Mutations in a minibinder against a Bacillota THUMP domain-containing protein

The target is a THUMP domain-containing protein from Bacillota.

Target sequence: MSELQLIATSAFGIESVVARELKWLGYGDQQVENGKVTFAGDEEAICRANIWLRTADRVLVKMGEFDALTFDELFEGTKALPWDEWLPEDAEFPVNGKSVDSKLASVPDCQAIVKKAIVEKMKQRYKRQWFEESGPLYRIEVSLLKDRATLAIDTSP

Starting binder sequence: MKREEKFREALKELARVLKELKRGGNPRDIREFFIVFMKVLRLAEGMSKEELREMFEEFFEELRQ

The two are predicted to dock like this:
């Protein structure tokens, strides 16, 4: 079983309820922040969180977190993450983003840079110039808050 | 094949993948886990939350044996 960082997202004001539910499921190693609870788990935790959490909106696998003040920093930080270990060669991987209180304010530009970085990482593994994206769906999330980028894969249906 | 039969088959496949991961699996098992789990969730569409939880409770009970 992998040691993963997972994120349960929530509506504003109910993060503590989500945290309590996670504790009831046995996941007490957690950090509560506005709109999310980050917790330690494995592949079993992905299943249990998606099935048993009642108050969370989505369950994500956190790929990484880093400071990003420039698009070059966002690109390099994203490319350094192990996308090639999670995404098969034929993966479809659309990028959804948000930016709050950050110098990188253009959500479409952040999405494009993240997409480009993931493609460059995938090229190193699969020896391809182009990815058709004809296979299983992996919804990628990039979130910028106070110049800190969080990259995640959405495990929710 | 009926949707319920496909769901049970997918759940058996999920059990196989989780067992391989417990044995110290490899990176291919992680990718397979995600594909199989998302298939299970799609096939569970329309099931009540209580029914789904009961099936997964039984599933995890069997997995630990």
């Amino acid at each position: 079983m992998s040691e993963l960082q997972l994120i349960a997202t929530s509506a504003f004001g109910i993060e503590s309820v989500v945290a309590r539910e996670l504790k009831w499921l046995g996941y007490g190693d957690q950090q509560v922040e506005n709109g999310k609870v980050t917790f330690a788990g494995d592949e079993e935790a992905i299943c249990r969180a998606n099935i048993w959490l009642r108050t969370a909106d989505r369950v994500l696998v956190k790929m990484g977190e880093f400071d990003a003040l420039t698009f070059d920093e966002l690109f390099e930080g994203t490319k350094a993450l192990p996308w090639d270990e999670w995404l098969p060669e034929d993966a479809e991987f659309p990028v959804n983003g948000k930016s709050v209180d950050s110098k990188l304010a253009s959500v479409p530009d952040c999405q494009a840079i993240v997409k480009k970085a993931i493609v460059e990482k995938m090229k190193q593994r699969y020896k391809r110039q182009w990815f058709e994206e004809s296979g299983p769906l992996y919804r990628i999330e990039v979130s910028l808050l106070k110049d800190r980028a969080t990259l995640a894969i959405d495990t929710s249906p | 094949m009926k949707r319920e039969e496909k769901f049970r088959e997918a759940l058996k496949e999920l059990a196989r993948v989780l067992k391989e991961l417990k044995r110290g699996g490899n990176p291919r098992d992680i990718r397979e886990f995600f594909i199989v789990f998302m298939k299970v969730l799609r096939l569970a569409e329309g099931m009540s939350k209580e029914e789904l939880r009961e099936m997964f409770e039984e599933f995890f009970e069997e997995l630990r044996q």

All structures described here, and every gain, loss or lack of change, are computed estimates rather than measurements.

The first mutant changes the binder from F to I at position 34, F to M at position 37 and E to I at position 57, and predicted affinity falls sharply. In the starting design, F34 packs against target Y138, I153 and T155, F37 against I46, C47 and N50, and E57 against W52. The mutant cannot be placed reliably on the target, and no single mutation can be blamed.

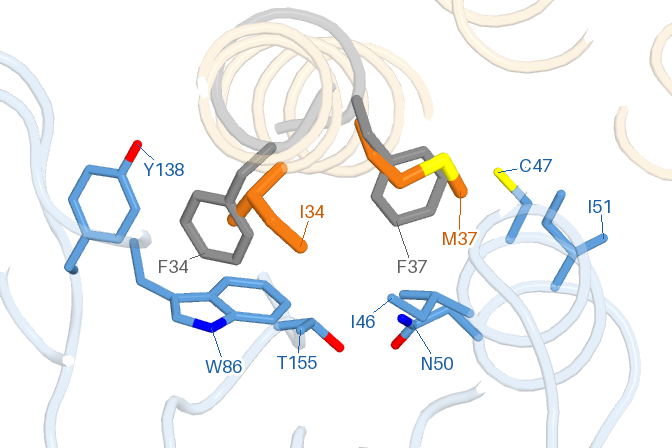
F to I at position 34 and F to M at position 37, with old side chains gray, new ones orange and target residues, including I46, C47 and Y138, blue. These views use one predicted model apiece and draw its polar contacts as dashes; the text follows the consensus of the predictions, so the two can differ.

R to Q at position 53 gives a predicted gain. Like arginine, glutamine hydrogen bonds to the backbone of target I51 and packs against I51 and W52. It also removes a positive charge near target R54, which probably relieves repulsion. This mutant becomes the working design.

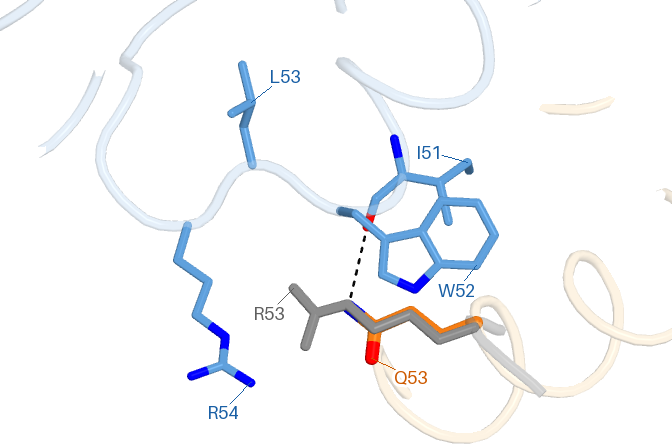
R to Q at position 53, beside target I51, W52 and R54.

Combining L to F at position 43, L to V at position 52 and F to L at position 60 makes a much poorer predicted binder. Position 43 has no stable target contact either way. V52 only grazes target I51, and L60 loses the phenylalanine's contacts with target C47 and W52. Thinner packing is a plausible cause, though the mutations are not separated.

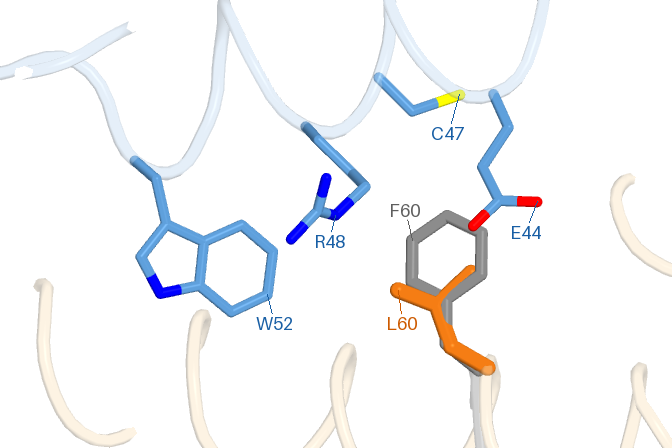
F to L at position 60, beside target E44, C47, R48 and W52.

With F to A at position 37, predicted affinity decreases. The ring covers target I46, C47 and N50, whereas alanine scarcely reaches C47. New packing by binder I30 and L41 apparently does not make up for the missing bulk.

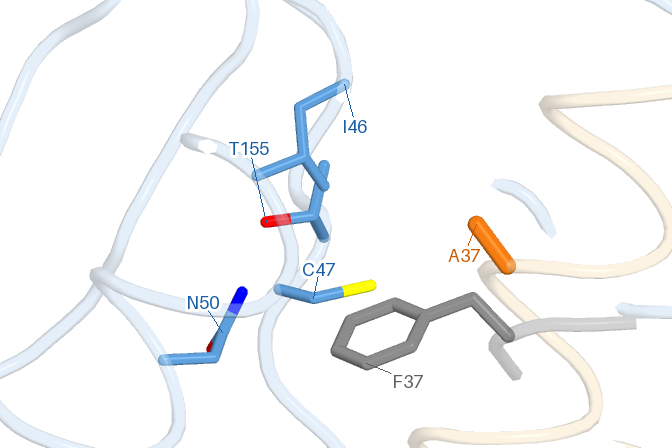
F to A at position 37, near target I46, C47 and N50.

I to R at position 30 leaves predicted affinity about level. Arginine retains the packing against target W86 and adds a hydrogen bond to S2 and a salt bridge to E43. Losses elsewhere may offset these, including the backbone hydrogen bond between binder L21 and target M1. The working design keeps I30.

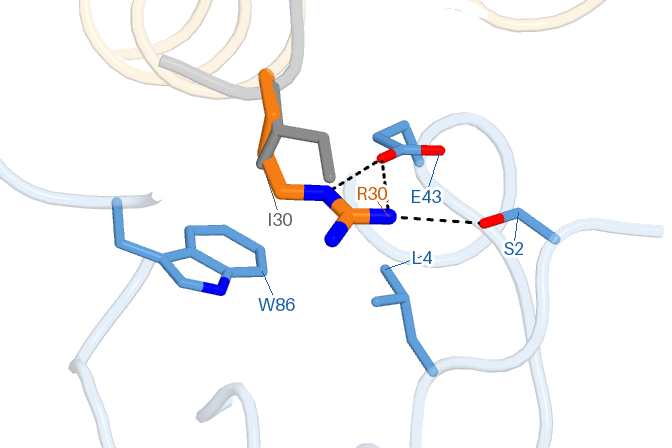
I to R at position 30, with target S2, E43 and W86.

A large predicted loss follows F to H at position 37, M to H at position 38 and K to Q at position 49. H37 keeps the old ring's partners and hydrogen bonds to target N50, H38 trades packing against target T155 for a backbone hydrogen bond, and position 49 stays marginal. Binder Q53 loses its hold on target I51. The new bonds may not repay the cost of burying polar groups.

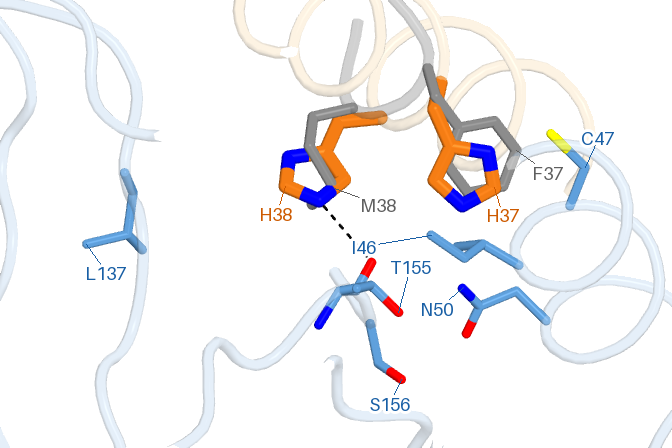
F to H at position 37 and M to H at position 38, near target N50 and T155.

L to R at position 21 is disfavored by the calculation. Arginine gains a salt bridge to target E43 but gives up the packing and backbone hydrogen bond with target M1. Binder L18, R31 and M38 also lose contacts, so the charge pair seems to cost more than it returns here.

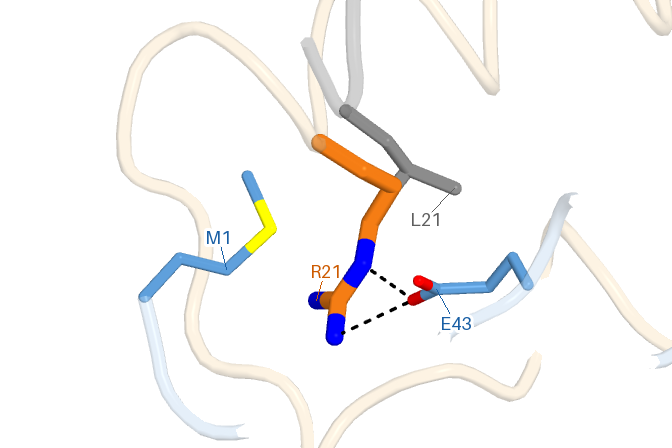
L to R at position 21, with target M1 and E43.

Together, I to R at position 30, F to L at position 34 and M to L at position 38 are neutral in the calculation and are not kept. R30 forms salt bridges to target E43 and E85 and a hydrogen bond to S2. L34 retains target Y138 and T155 but loses W86 and I153, while L38 adds Y138. These gains and losses may cancel.

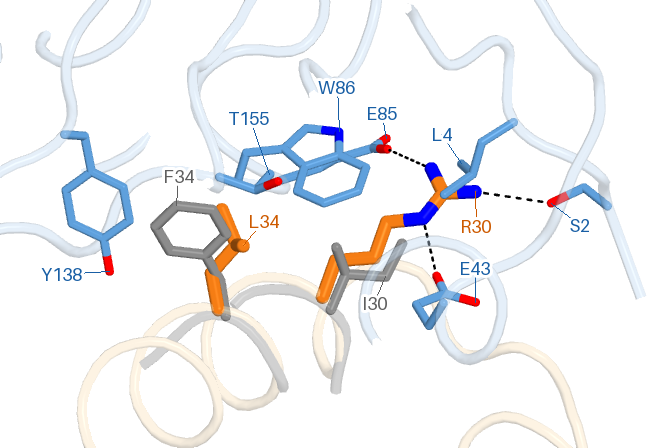
I to R at position 30 and F to L at position 34, near target E43, E85 and Y138.

F to D at position 56 causes a large predicted loss. The phenylalanine rests against target I51 and W52, and the aspartate mutant has no dependable bound structure. A short, charged side chain is probably a poor match for this nonpolar patch, where it would have to shed water.

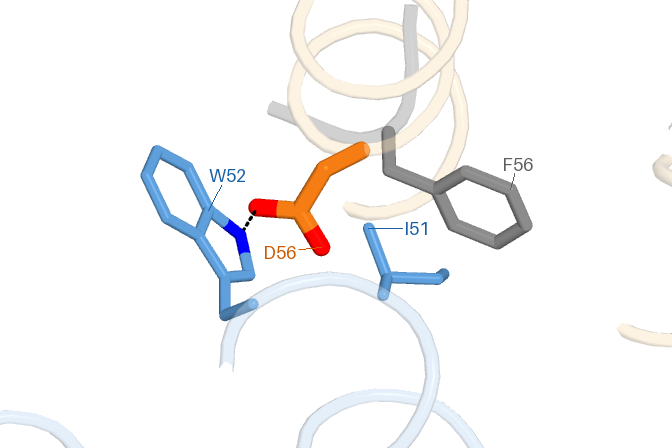
F to D at position 56, beside target I51 and W52.

With L to F at position 14, F to W at position 34 and L to I at position 52, predicted affinity falls steeply. Beforehand, L14 brushes target C47, F34 sits among W86, Y138, I153 and T155, and L52 meets I51. Larger rings might crowd the interface, but the modelled complex is too uncertain to show this.

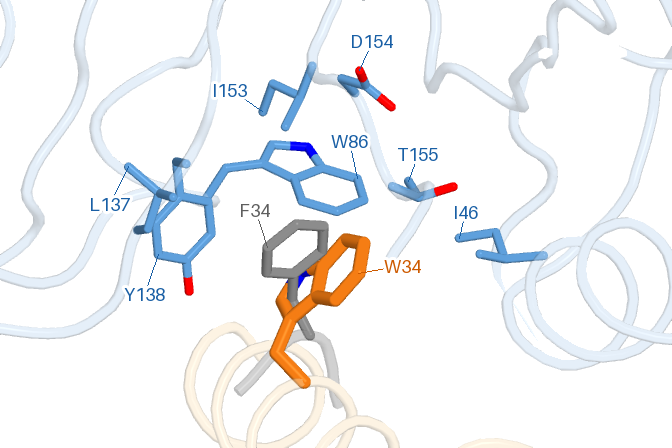
F to W at position 34, among target W86, Y138, I153 and T155.

The mutant with I to R at position 30, F to L at position 34 and R to H at position 64 is a better predicted binder. R30 again bonds to target S2, E43 and E85, and L34 packs against target W86 and Y138. R64 has no persistent contact in the working design, whereas H64 packs against and hydrogen bonds to target E44. The earlier neutral mutant with R30 and L34 suggests that H64 contributes, but it also differed at position 38, so the effect is not isolated. All three mutations join Q53 in the working design.

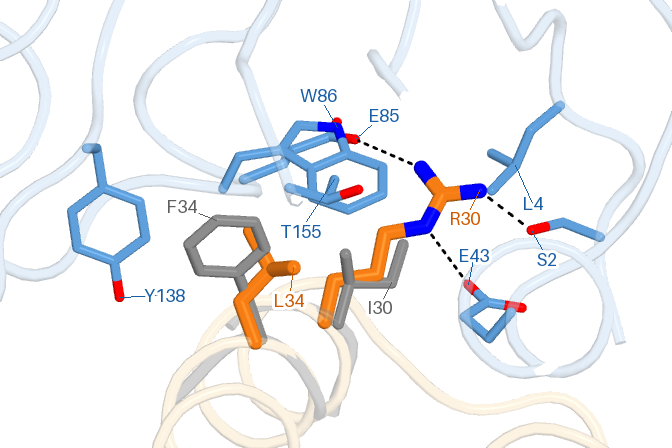
I to R at position 30 and F to L at position 34, with target S2, E43, E85, W86 and Y138.

L to M at position 41 produces no clear change in predicted affinity. Methionine keeps the contact with target P157 and also reaches I51, but the extra packing brings no evident benefit, and L41 stays.

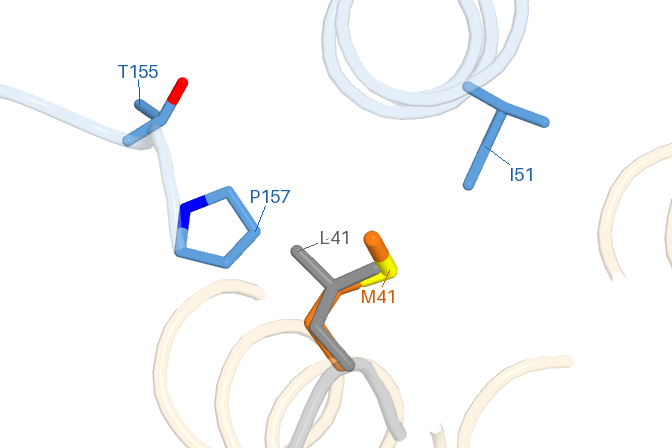
L to M at position 41, near target I51 and P157.

After L to R at position 21, M to K at position 38 and E to K at position 57, predicted affinity holds steady. R21 adds a salt bridge to target E43, and K38 exchanges target T155 for Y138 and a hydrogen bond to the L137 backbone. Perhaps offsetting this, K57 largely withdraws from target W52, and binder R30 loses its bond to target S2. None is carried forward.

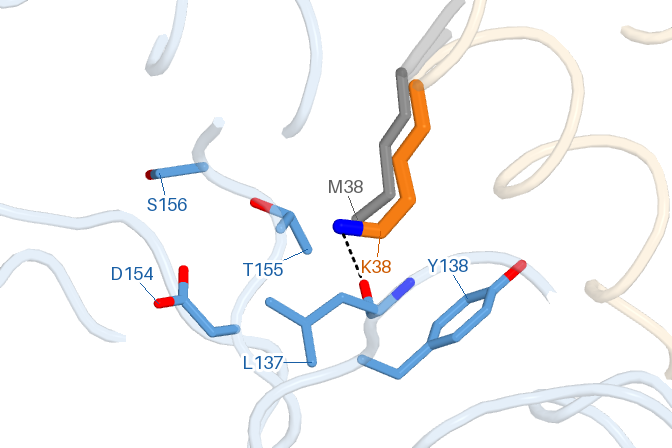
M to K at position 38, beside target L137, Y138 and T155.

R to A at position 28, L to V at position 52 and E to Q at position 57 yield a comparable predicted binder, which is not adopted. Position 28 makes no lasting target contact, while V52 and Q57 only skim target I51 and W52, respectively. The fuller packing of L52 and E57 appears dispensable in this setting.

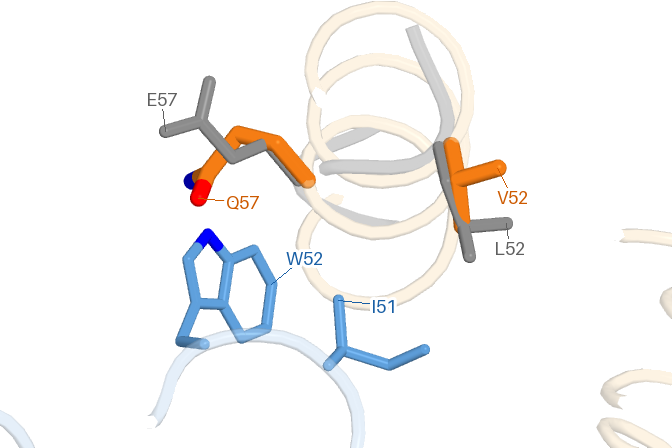
L to V at position 52 and E to Q at position 57, with target I51 and W52.

The combination of L to K at position 21, F to Y at position 33 and F to L at position 60 is strongly disfavored by the calculation. K21 loses most contact with target E43, while Y33 keeps its packing and adds a hydrogen bond to that residue's backbone. L60 still meets target E44, R48 and W52. The contacts do not readily explain so large a loss, although both mutants carrying L60 fare badly.

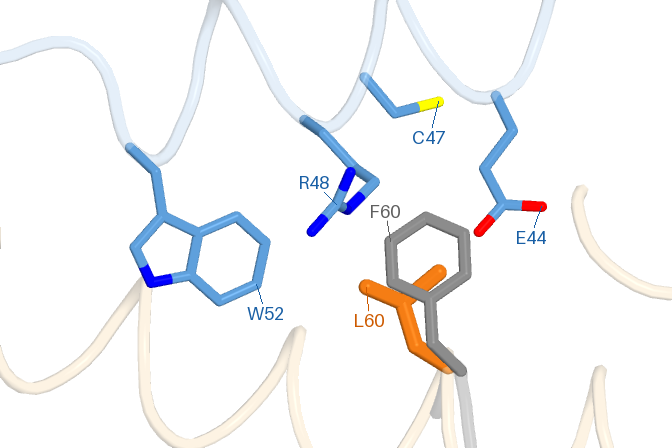
F to L at position 60, near target E44, R48 and W52.

On changing F to Y at position 56, predicted affinity falls. Tyrosine keeps target I51 and W52, adds C47 and R48, and hydrogen bonds to E44. However, binder F60 loses its packing against target R48 and W52, suggesting that the tyrosine gains contacts at its neighbor's expense.

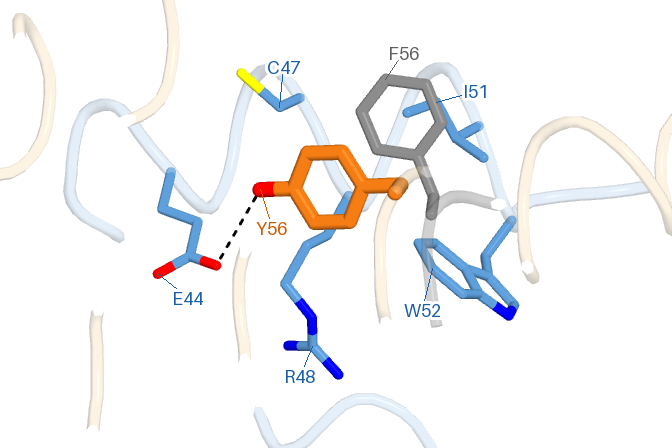
F to Y at position 56, among target E44, R48, I51 and W52.

E to G at position 58 leaves predicted affinity essentially unchanged. Neither residue engages the target consistently, and although glycine tends to destabilize helices, no penalty is apparent. The working design retains E58.

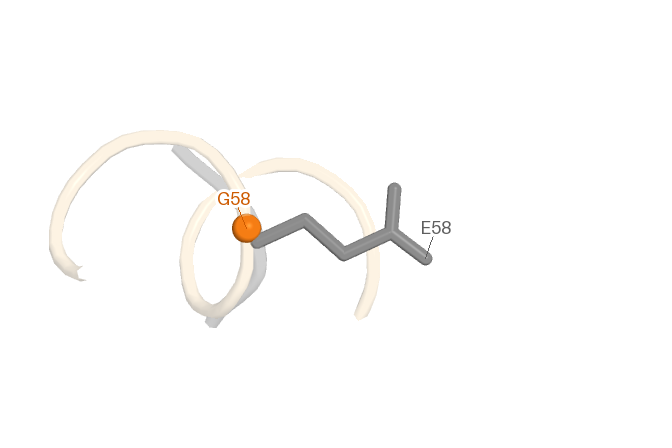
E to G at position 58, with no target residue near enough to draw.

K to E at position 22, F to N at position 37 and L to G at position 52 give a predicted loss. Position 22 still touches target M1, but N37 keeps only target C47, losing I46 and N50, and G52 no longer reaches target I51. Reduced nonpolar packing is a likely cause, in line with the alanine mutant at position 37.

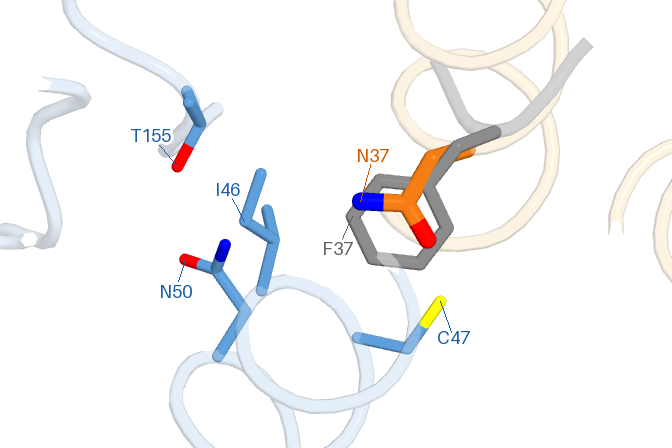
F to N at position 37, beside target I46, C47 and N50.

With F to R at position 33, predicted affinity decreases greatly. The ring packs against target E43, I46 and C47, whereas arginine finds no stable partner, even in the acidic E43. Binder F37 also loses target I46 and N50, so F33 may help seat the adjacent ring.

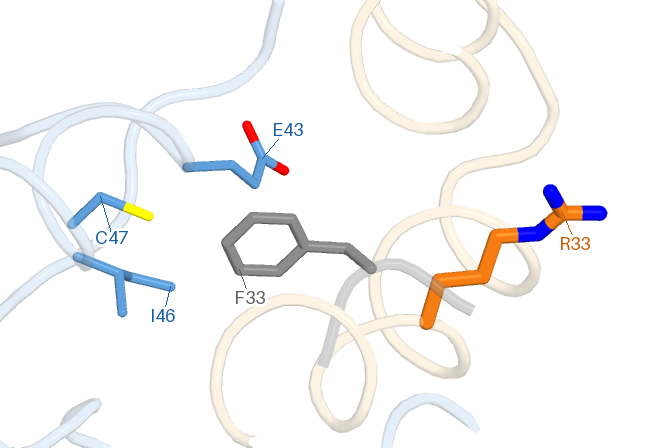
F to R at position 33, near target E43, I46 and C47.

The best design overall carries I to R at position 30, F to L at position 34, R to Q at position 53 and R to H at position 64. It is a far better predicted binder than the starting design, and its interface is modelled with confidence.

Final binder sequence: MKREEKFREALKELARVLKELKRGGNPRDRREFLIVFMKVLRLAEGMSKEELQEMFEEFFEELHQ

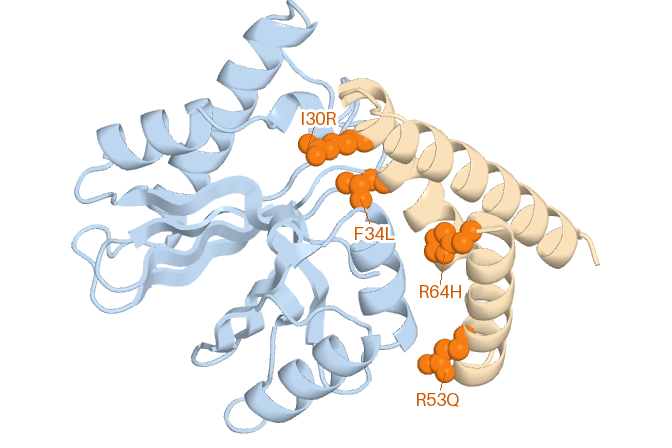
The final complex, with the target pale blue, the binder pale orange and side chains that differ from the start as orange spheres.

The predictions favor a binder that covers target I46, C47, I51 and W52 with large nonpolar rings: F33 and F37 on its second helix, and F56 and F60 on its third. Single mutations support the first three, while the evidence for F60 comes only from combinations. At binder position 53, neutral glutamine is preferred to arginine, keeping the hydrogen bond to target I51 without a like charge near R54. Binder R30, L34 and H64 are favored as a set, offering a positive charge to target E43 and E85, a nonpolar side chain to W86 and Y138, and a hydrogen bond to E44.

The calculations tolerate the substitutions tried at binder positions 28, 41 and 58. They argue against small, polar or charged replacements for the central phenylalanines, including even an added hydroxyl at position 56, and against adding hydrogen bonds or salt bridges at the cost of that core packing.